# Minibinder design against a bacterial DUF177 domain-containing protein

Target sequence: MKLQIDRIINEEKIEIDEVIDFSNVSMPVKIVEPVKIHLNFENLGKREVRVSGEILATLRLTCVVCLEEFDEKLKIEVDETYIPETFIENRKEERPIEELSEFTYKGSYLDTFEIVRDNILEFIPPYPKCPKCASKTEEI

Starting binder: SAELDRRLRELLEREAEKFFRTISRYMTLEDQLRQVDRMESIVERVENYARRHGASSRLFEFIEALKRRLEAKKREVIRAFQ

Folding the sequences together gives this model.
């Protein structure tokens, strides 16, 4: 879903509560059910947008210890700030250090699907362990 | 200052770790290049900030090493689609 920047600015805050089907999306792991999202798009002024909320996804993973498949539910918290690409190029010297890693946008909209996909990709565990194998590690 | 160098290096290390962990051949070419572009932009912003505020040569050596890793990754991404 493409959410227009001018709409976010005019309305100050837009809340999205949706379910996104990932069945036709190429992913490193299988997304076993539709992804539930609850996201707020908030006008911060100066055409800057805060995107915050949560993503609920269920991933089919393969345990690195026992090699069996298992499903893991993830609650992914989102808190990101999007700044116009051209705005950054013109005002770099006045930025606090914390803003140096903010996201940018080039067009007139934010793509909710891209934001959700990118966040899920970030939280895929690189070395997944099923509940049985994970509990054995805790005994150390 | 040593504090300036530390904060900038930690920011770059955090962002680079996220980038190299999440970028995947399962993304489309466009998506992978968008991720590379974002990381390159962060590096450029940090470099410009470091230059304006007098960061040490050690930080700039780290920045240059990171740039080389990103360039190699970008070539890998493009090559995979040829």
């Amino acid at each position: 879903m493409k959410l227009q920047i001018d709409r976010i600015i005019n309305e100050e805050k837009i809340e999205i509560d949706e379910v996104i089907d990932f069945s036709n999306v190429s992913m490193p792991v299988k997304i076993v059910e539709p992804v539930k999202i609850h996201l707020n798009f908030e006008n911060l002024g100066k055409r800057e947008v805060r995107v915050s909320g949560e993503i609920l996804a269920t991933l089919r993973l393969t345990c690195v210890v026992c090699l069996e498949e298992f499903d893991e539910k993830l609650k992914i918290e989102v808190d990101e700030t999007y700044i116009p690409e051209t705005f950054i190029e013109n005002r770099k010297e006045e930025r606090p250090i914390e803003e140096l890693s903010e996201f940018t946008y080039k067009g007139s909209y934010l793509d909710t699907f891209e934001i959700v996909r990118d966040n899920i990709l970030e939280f895929i565990p690189p070395y997944p362990k099923c509940p049985k194998c994970a509990s054995k590690t805790e005994e150390i | 200052s040593a504090e300036l160098d530390r904060r900038l290096r930690e920011l770059l290390e955090r962002e680079a770790e996220k980038f190299f962990r999440t970028i995947s051949r399962y993304m489309t070419l466009e998506d992978q290049l968008r991720q590379v572009d974002r990381m390159e932009s962060i590096v450029e912003r940090v470099e410009n900030y470091a230059r304006r505020h007098g960061a040490s040569s050690r930080l700039f050596e780290f920045i240059e090493a990171l740039k080389r890793r990103l360039e190699a990754k970008k070539r890998e991404v493009i090559r995979a689609f040829q």

All structures and outcomes here come from computation, and no affinity was measured.

Trial 1. The binder changes Leu4→Phe, Arg38→Gln and Ile42→Gln were predicted to weaken binding greatly. Arg38 had hydrogen-bonded to the backbone of target Ser101 and rested on Phe103, Ile42 had lain against Ser101, and Leu4 had grazed Ile97. The variant could not be placed reliably, and no single change could be blamed.

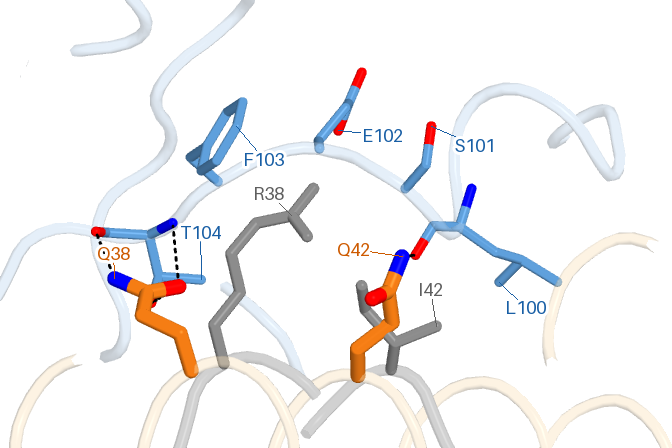
Arg38→Gln and Ile42→Gln near target Ser101 and Phe103, with old side chains gray, new ones orange and target residues blue. Throughout, dashed lines are the polar contacts of just the one model drawn; the text follows the consensus of the predictions, so the two can differ.

Trial 2. With Arg45→Tyr, predicted affinity fell sharply. On the binder's second helix, Arg45 had packed against target Ile88 and Leu100 while hydrogen-bonding to the backbone of Leu100 and Glu102. No dependable complex emerged, perhaps because a rigid ring could not reproduce arginine's flexible stem and multiple hydrogen-bond donors.

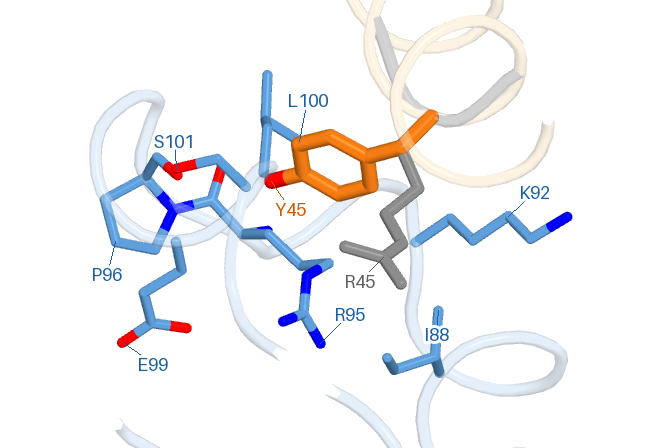
Arg45→Tyr, overlaid on the earlier pose, near target Ile88 and Leu100.

Trial 3. Leu11→Phe made the modelled interface deteriorate severely. Leu11, on the first helix, had sat against target Ile97 and Ser101. The variant's position was uncertain, but the space may have been too tight for an aromatic ring.

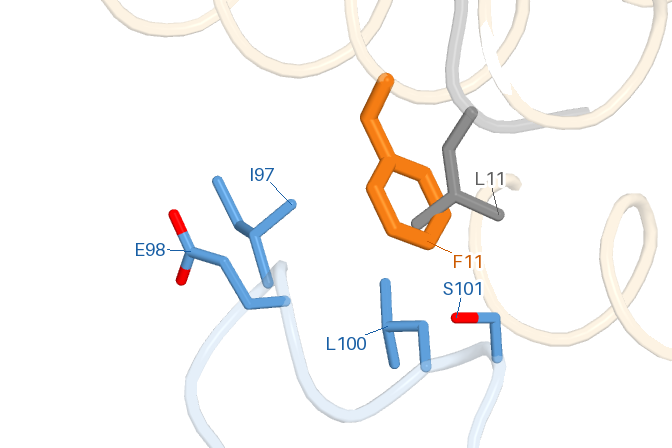
Leu11→Phe beside target Ile97 and Ser101.

Trial 4. Lys18→Phe, Arg21→Tyr and Arg45→Val together brought a large fall in predicted affinity. Lys18 had brushed target Glu122, and Arg21 had hydrogen-bonded to its backbone. Removing three positive charges facing an acidic surface, along with Arg45's hydrogen bonds, plausibly explained why no convincing arrangement was found.

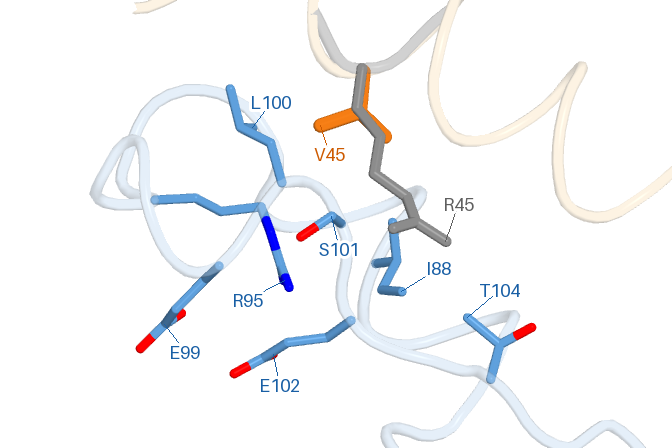
Arg45→Val, overlaid on the earlier pose, near target Leu100 and Glu102.

Trial 5. Gln35→Asn, Glu44→Val and Arg45→Met were predicted to weaken binding. Gln35 had hydrogen-bonded to target Asp118, while Glu44 had no stable partner. Methionine offered a flexible stem without arginine's donors, though the unresolved binding mode and accompanying changes left the cause open.

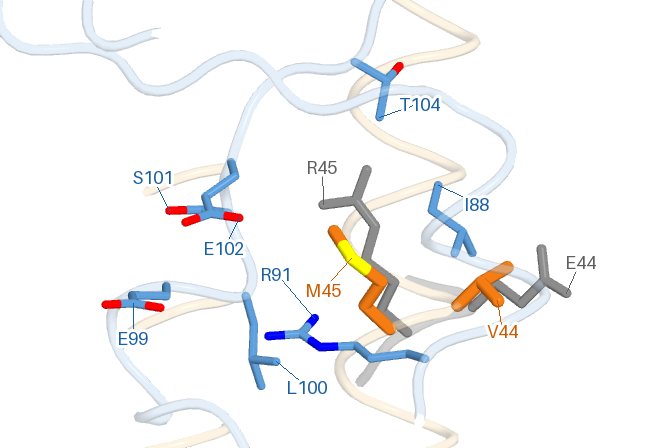
Arg45→Met and Glu44→Val near target Ile88, Leu100 and Glu102.

Trial 6. Glu44→Leu left predicted affinity essentially unchanged. Neither side chain touched the target consistently, so the added hydrophobic surface apparently had nothing to bury against. Binder Lys18 settled against target Glu122, but the starting binder remained the working design.

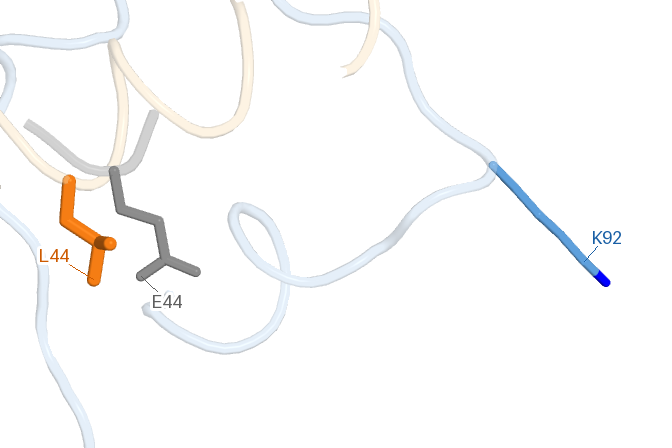
Glu44→Leu with target Lys92.

Trial 7. With Met27→Phe, the modelled interface improved greatly, and this became the working design. In the loop after the binder's first helix, methionine had touched target Leu121, whereas phenylalanine lay across target Ser26, Met27 and Pro28. Binder Arg25 gained packing against Pro28 and Leu121 and a hydrogen bond to the Leu121 backbone. Binder Thr22 lost Leu121, and Tyr26 lost Ser26 and Pro28. The broad ring probably suited this largely nonpolar patch and helped reseat the loop.

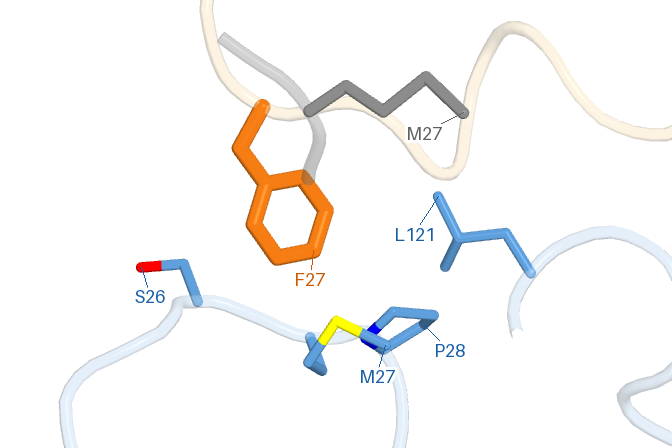
Met27→Phe among target Ser26, Met27, Pro28 and Leu121.

Trial 8. Predicted affinity fell with Leu4→Thr, Arg25→Lys and Ile42→Phe. Thr4 and Lys25 preserved their predecessors' contacts, while Phe42 reached target Leu100 as well as Ser101. Binder Arg14 gained a hydrogen bond to Ser101 and Arg52 a salt bridge to Glu94, but Leu11 lost Ser101 and Arg45 stopped packing on Leu100. The ring may have crowded them, although it was not tested alone.

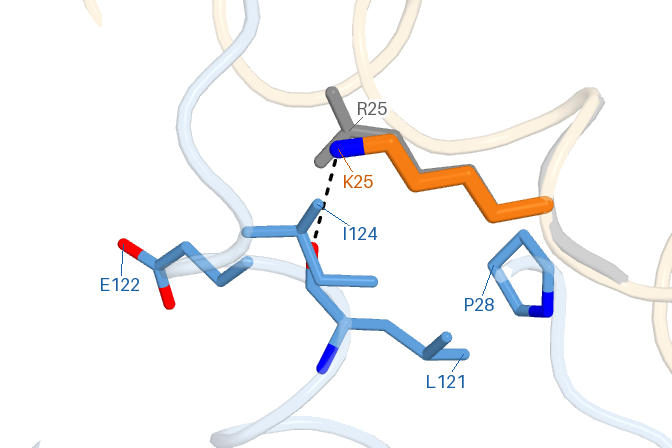
Arg25→Lys near target Pro28 and Leu121.

Trial 9. Ile42→Leu was predicted to weaken binding. Leucine still lay against target Ser101, and binder Asp37 gained a salt bridge to target Lys106, while binder Asp31 approached the similarly charged Glu114. These contacts gave no clear explanation, though isoleucine's branching may have fitted better.

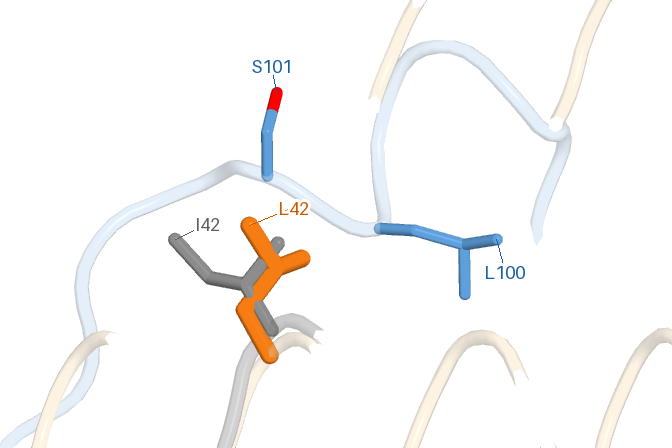
Ile42→Leu beside target Leu100 and Ser101.

Trial 10. The modelled interface deteriorated sharply with Ile42→Trp. Tryptophan traded packing on target Ser101 for a hydrogen bond to the Leu100 backbone. Binder Leu11 moved from Ile97 and Ser101 to Leu100, Glu15 lost Ser101, and Tyr49 gained contacts with Arg95 and Pro96. The bulky ring seemed to push the first helix out of place.

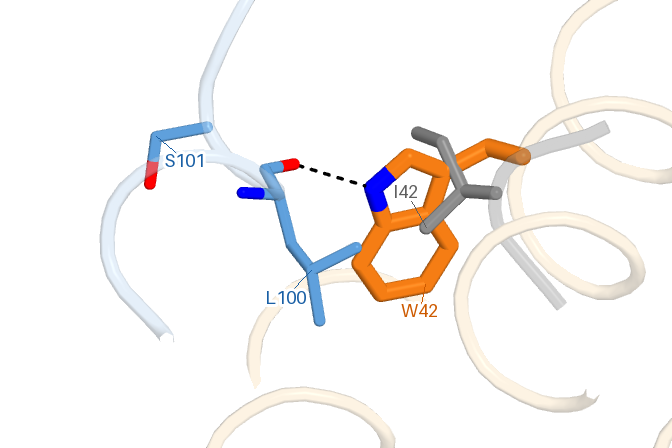
Ile42→Trp beside target Leu100 and Ser101.

Trial 11. Arg45→Ile lowered predicted affinity. Isoleucine kept the packing against target Ile88 and Leu100 but lost the hydrogen bonds to the Leu100 and Glu102 backbone. This isolated change suggested that arginine's charged tip mattered, consistent with the earlier replacements here.

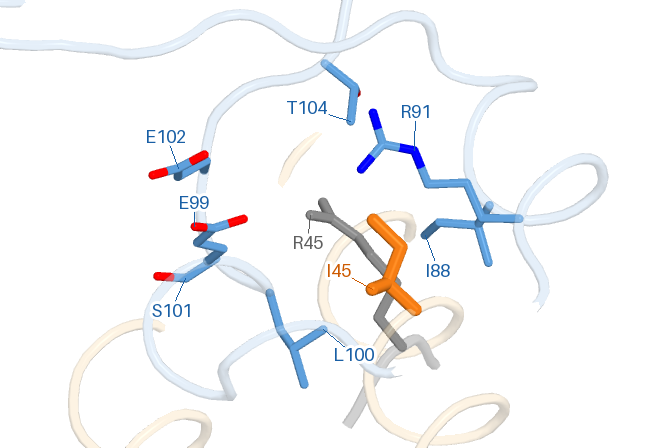
Arg45→Ile near target Ile88, Leu100 and Glu102.

Trial 12. Leu4→Ile, Arg34→Asn and Arg45→Phe were predicted to weaken binding severely. Arg34 had formed a salt bridge with target Asp118, despite the nearby positive charge of Arg117. Neutral asparagine could not replace that bridge, nor phenylalanine Arg45's hydrogen bonds. Either loss may have contributed to the lack of a trustworthy complex.

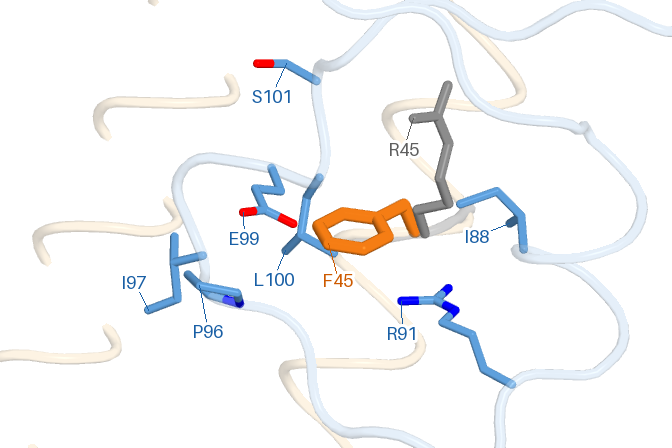
Arg45→Phe, overlaid on the earlier pose, near target Ile88 and Leu100.

Trial 13. After Glu15→His, Lys18→Arg and Val46→Met, the modelled interface deteriorated. His15 added a hydrogen bond to target Ser101, Arg18 stayed against Glu122, and Met46 extended valine's contact with Leu100 to Ser101. Binder Leu11 lost Ser101, possibly through crowding by one of these changes.

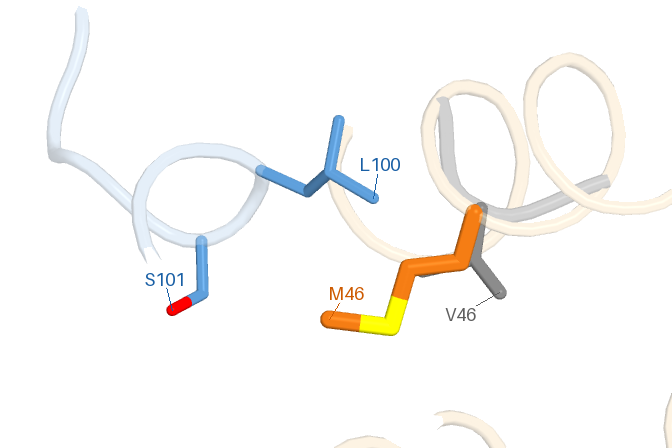
Val46→Met beside target Leu100 and Ser101.

Trial 14. Phe27→Pro made little difference to predicted affinity. Proline kept target Ser26 but gave up Met27 and Pro28, and binder Tyr26 lost a hydrogen bond to Asp118. The contacts did not explain this tolerance, which hinted that loop shape mattered alongside ring packing. The working design kept Phe27.

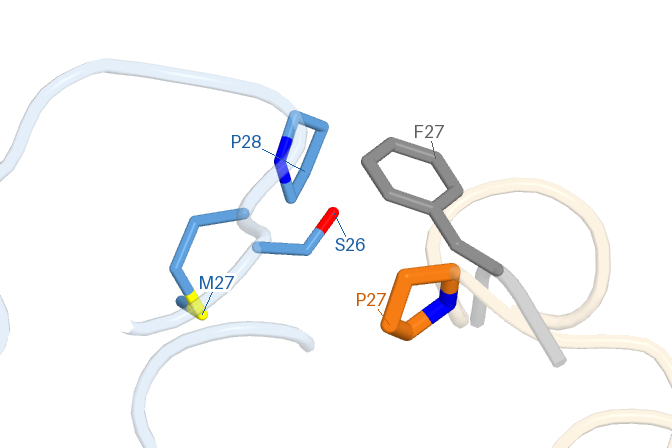
Phe27→Pro beside target Ser26, Met27 and Pro28.

Trial 15. Predicted affinity fell steeply with Arg7→Asn, Phe27→Leu and Arg34→Leu. Arg7 had packed on target Ile97 and formed a salt bridge with Glu98. Losing that bridge and Arg34's to Asp118 was a plausible cause, but with no reliable placement, the smaller loop residue could not be judged separately.

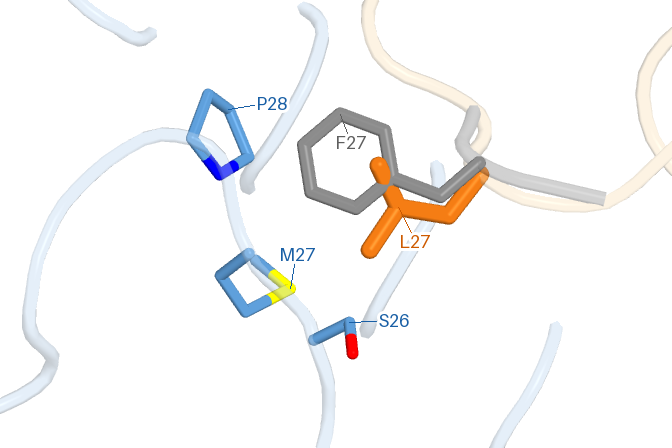
Phe27→Leu, overlaid on the earlier pose, beside target Ser26, Met27 and Pro28.

Trial 16. Val46→Phe was predicted to weaken binding. Phenylalanine touched target Leu100, as valine had, but binder Leu11 lost Ser101. The same loss had accompanied Met46, suggesting that larger side chains here disturbed the neighboring helix.

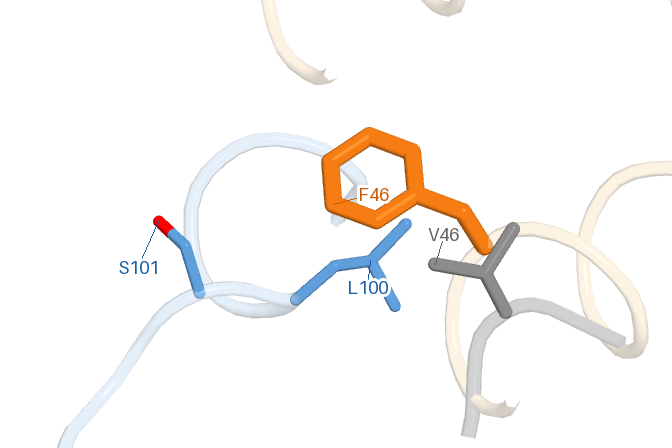
Val46→Phe beside target Leu100 and Ser101.

Trial 17. Ser24→Gly, Thr28→Ser and Gln35→Leu were predicted to strengthen binding greatly, and all three entered the working design. Positions 24 and 28 had no lasting target contact before or after, and Leu35 gave up glutamine's by now marginal contact with target Asp118. Binder Asp31 came near target Glu114, a like charge. The contacts did not account for the gain, which may have reflected the binder's own conformation and could not be assigned to one change.

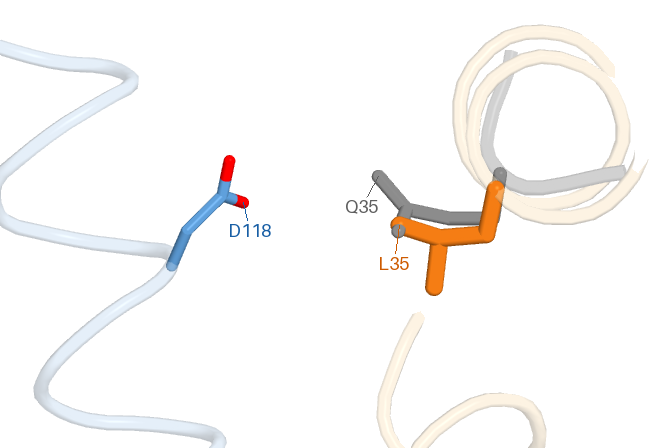
Gln35→Leu with target Asp118.

Trial 18. With Arg38→Glu, Tyr49→Leu and His53→Arg, the modelled interface deteriorated greatly. The binder took up a different position. Glu38 lost target Ser101 and Phe103, Arg53 lacked histidine's hydrogen bond to Glu94, and Leu49 touched Ile140 instead of Ile97 and Leu100. Reversing a charge beside an acidic surface and removing an aromatic contact could both have contributed.

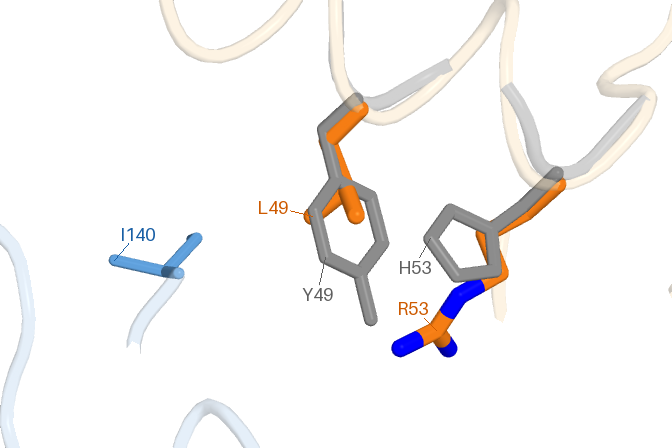
Tyr49→Leu and His53→Arg with target Ile140, the old binder overlaid on the new pose.

The best design came from trial 17 and carried Ser24→Gly, Met27→Phe, Thr28→Ser and Gln35→Leu. Its interface was modelled with confidence, and its predicted binding was far stronger than the starting binder's.

Final binder: SAELDRRLRELLEREAEKFFRTIGRYFSLEDQLRLVDRMESIVERVENYARRHGASSRLFEFIEALKRRLEAKKREVIRAFQ

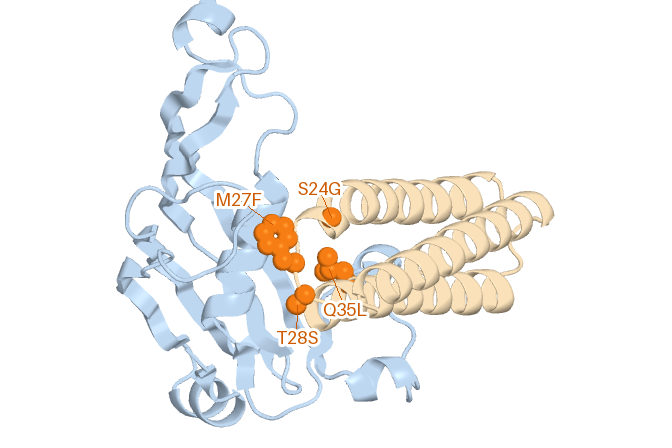
The final complex, with the target pale blue, the binder pale orange and side chains differing from the start as orange spheres.

The predictions favored a close fit around target Ile97, Leu100 and Ser101, supplied by binder Leu8, Leu11, Ile42, Val46 and Tyr49. Positions 11, 42 and 46 preferred their original aliphatic side chains. Aromatic replacements were unfavorable at each, and even leucine did not substitute for Ile42.

Around that patch, the predictions favored arginine. The evidence was clearest for binder Arg45, which combined packing with hydrogen bonds to the target's Leu100 and Glu102 backbone. Arg7 and Arg34 paired with target Glu98 and Asp118, while Arg38 and Arg21 bonded to the backbone of Ser101 and Glu122. Removing these four was unfavorable, though tested only alongside other changes.

At target Ser26, Met27 and Pro28, the models preferred phenylalanine or proline to methionine at binder position 27, with Arg25 and Tyr26 holding the target's Asp118 and Leu121 region. Gly24, Ser28 and Leu35 were favored as a set. Overall, the predictions argued against adding bulk near target Ser101 or trading the binder's arginines for nonpolar packing.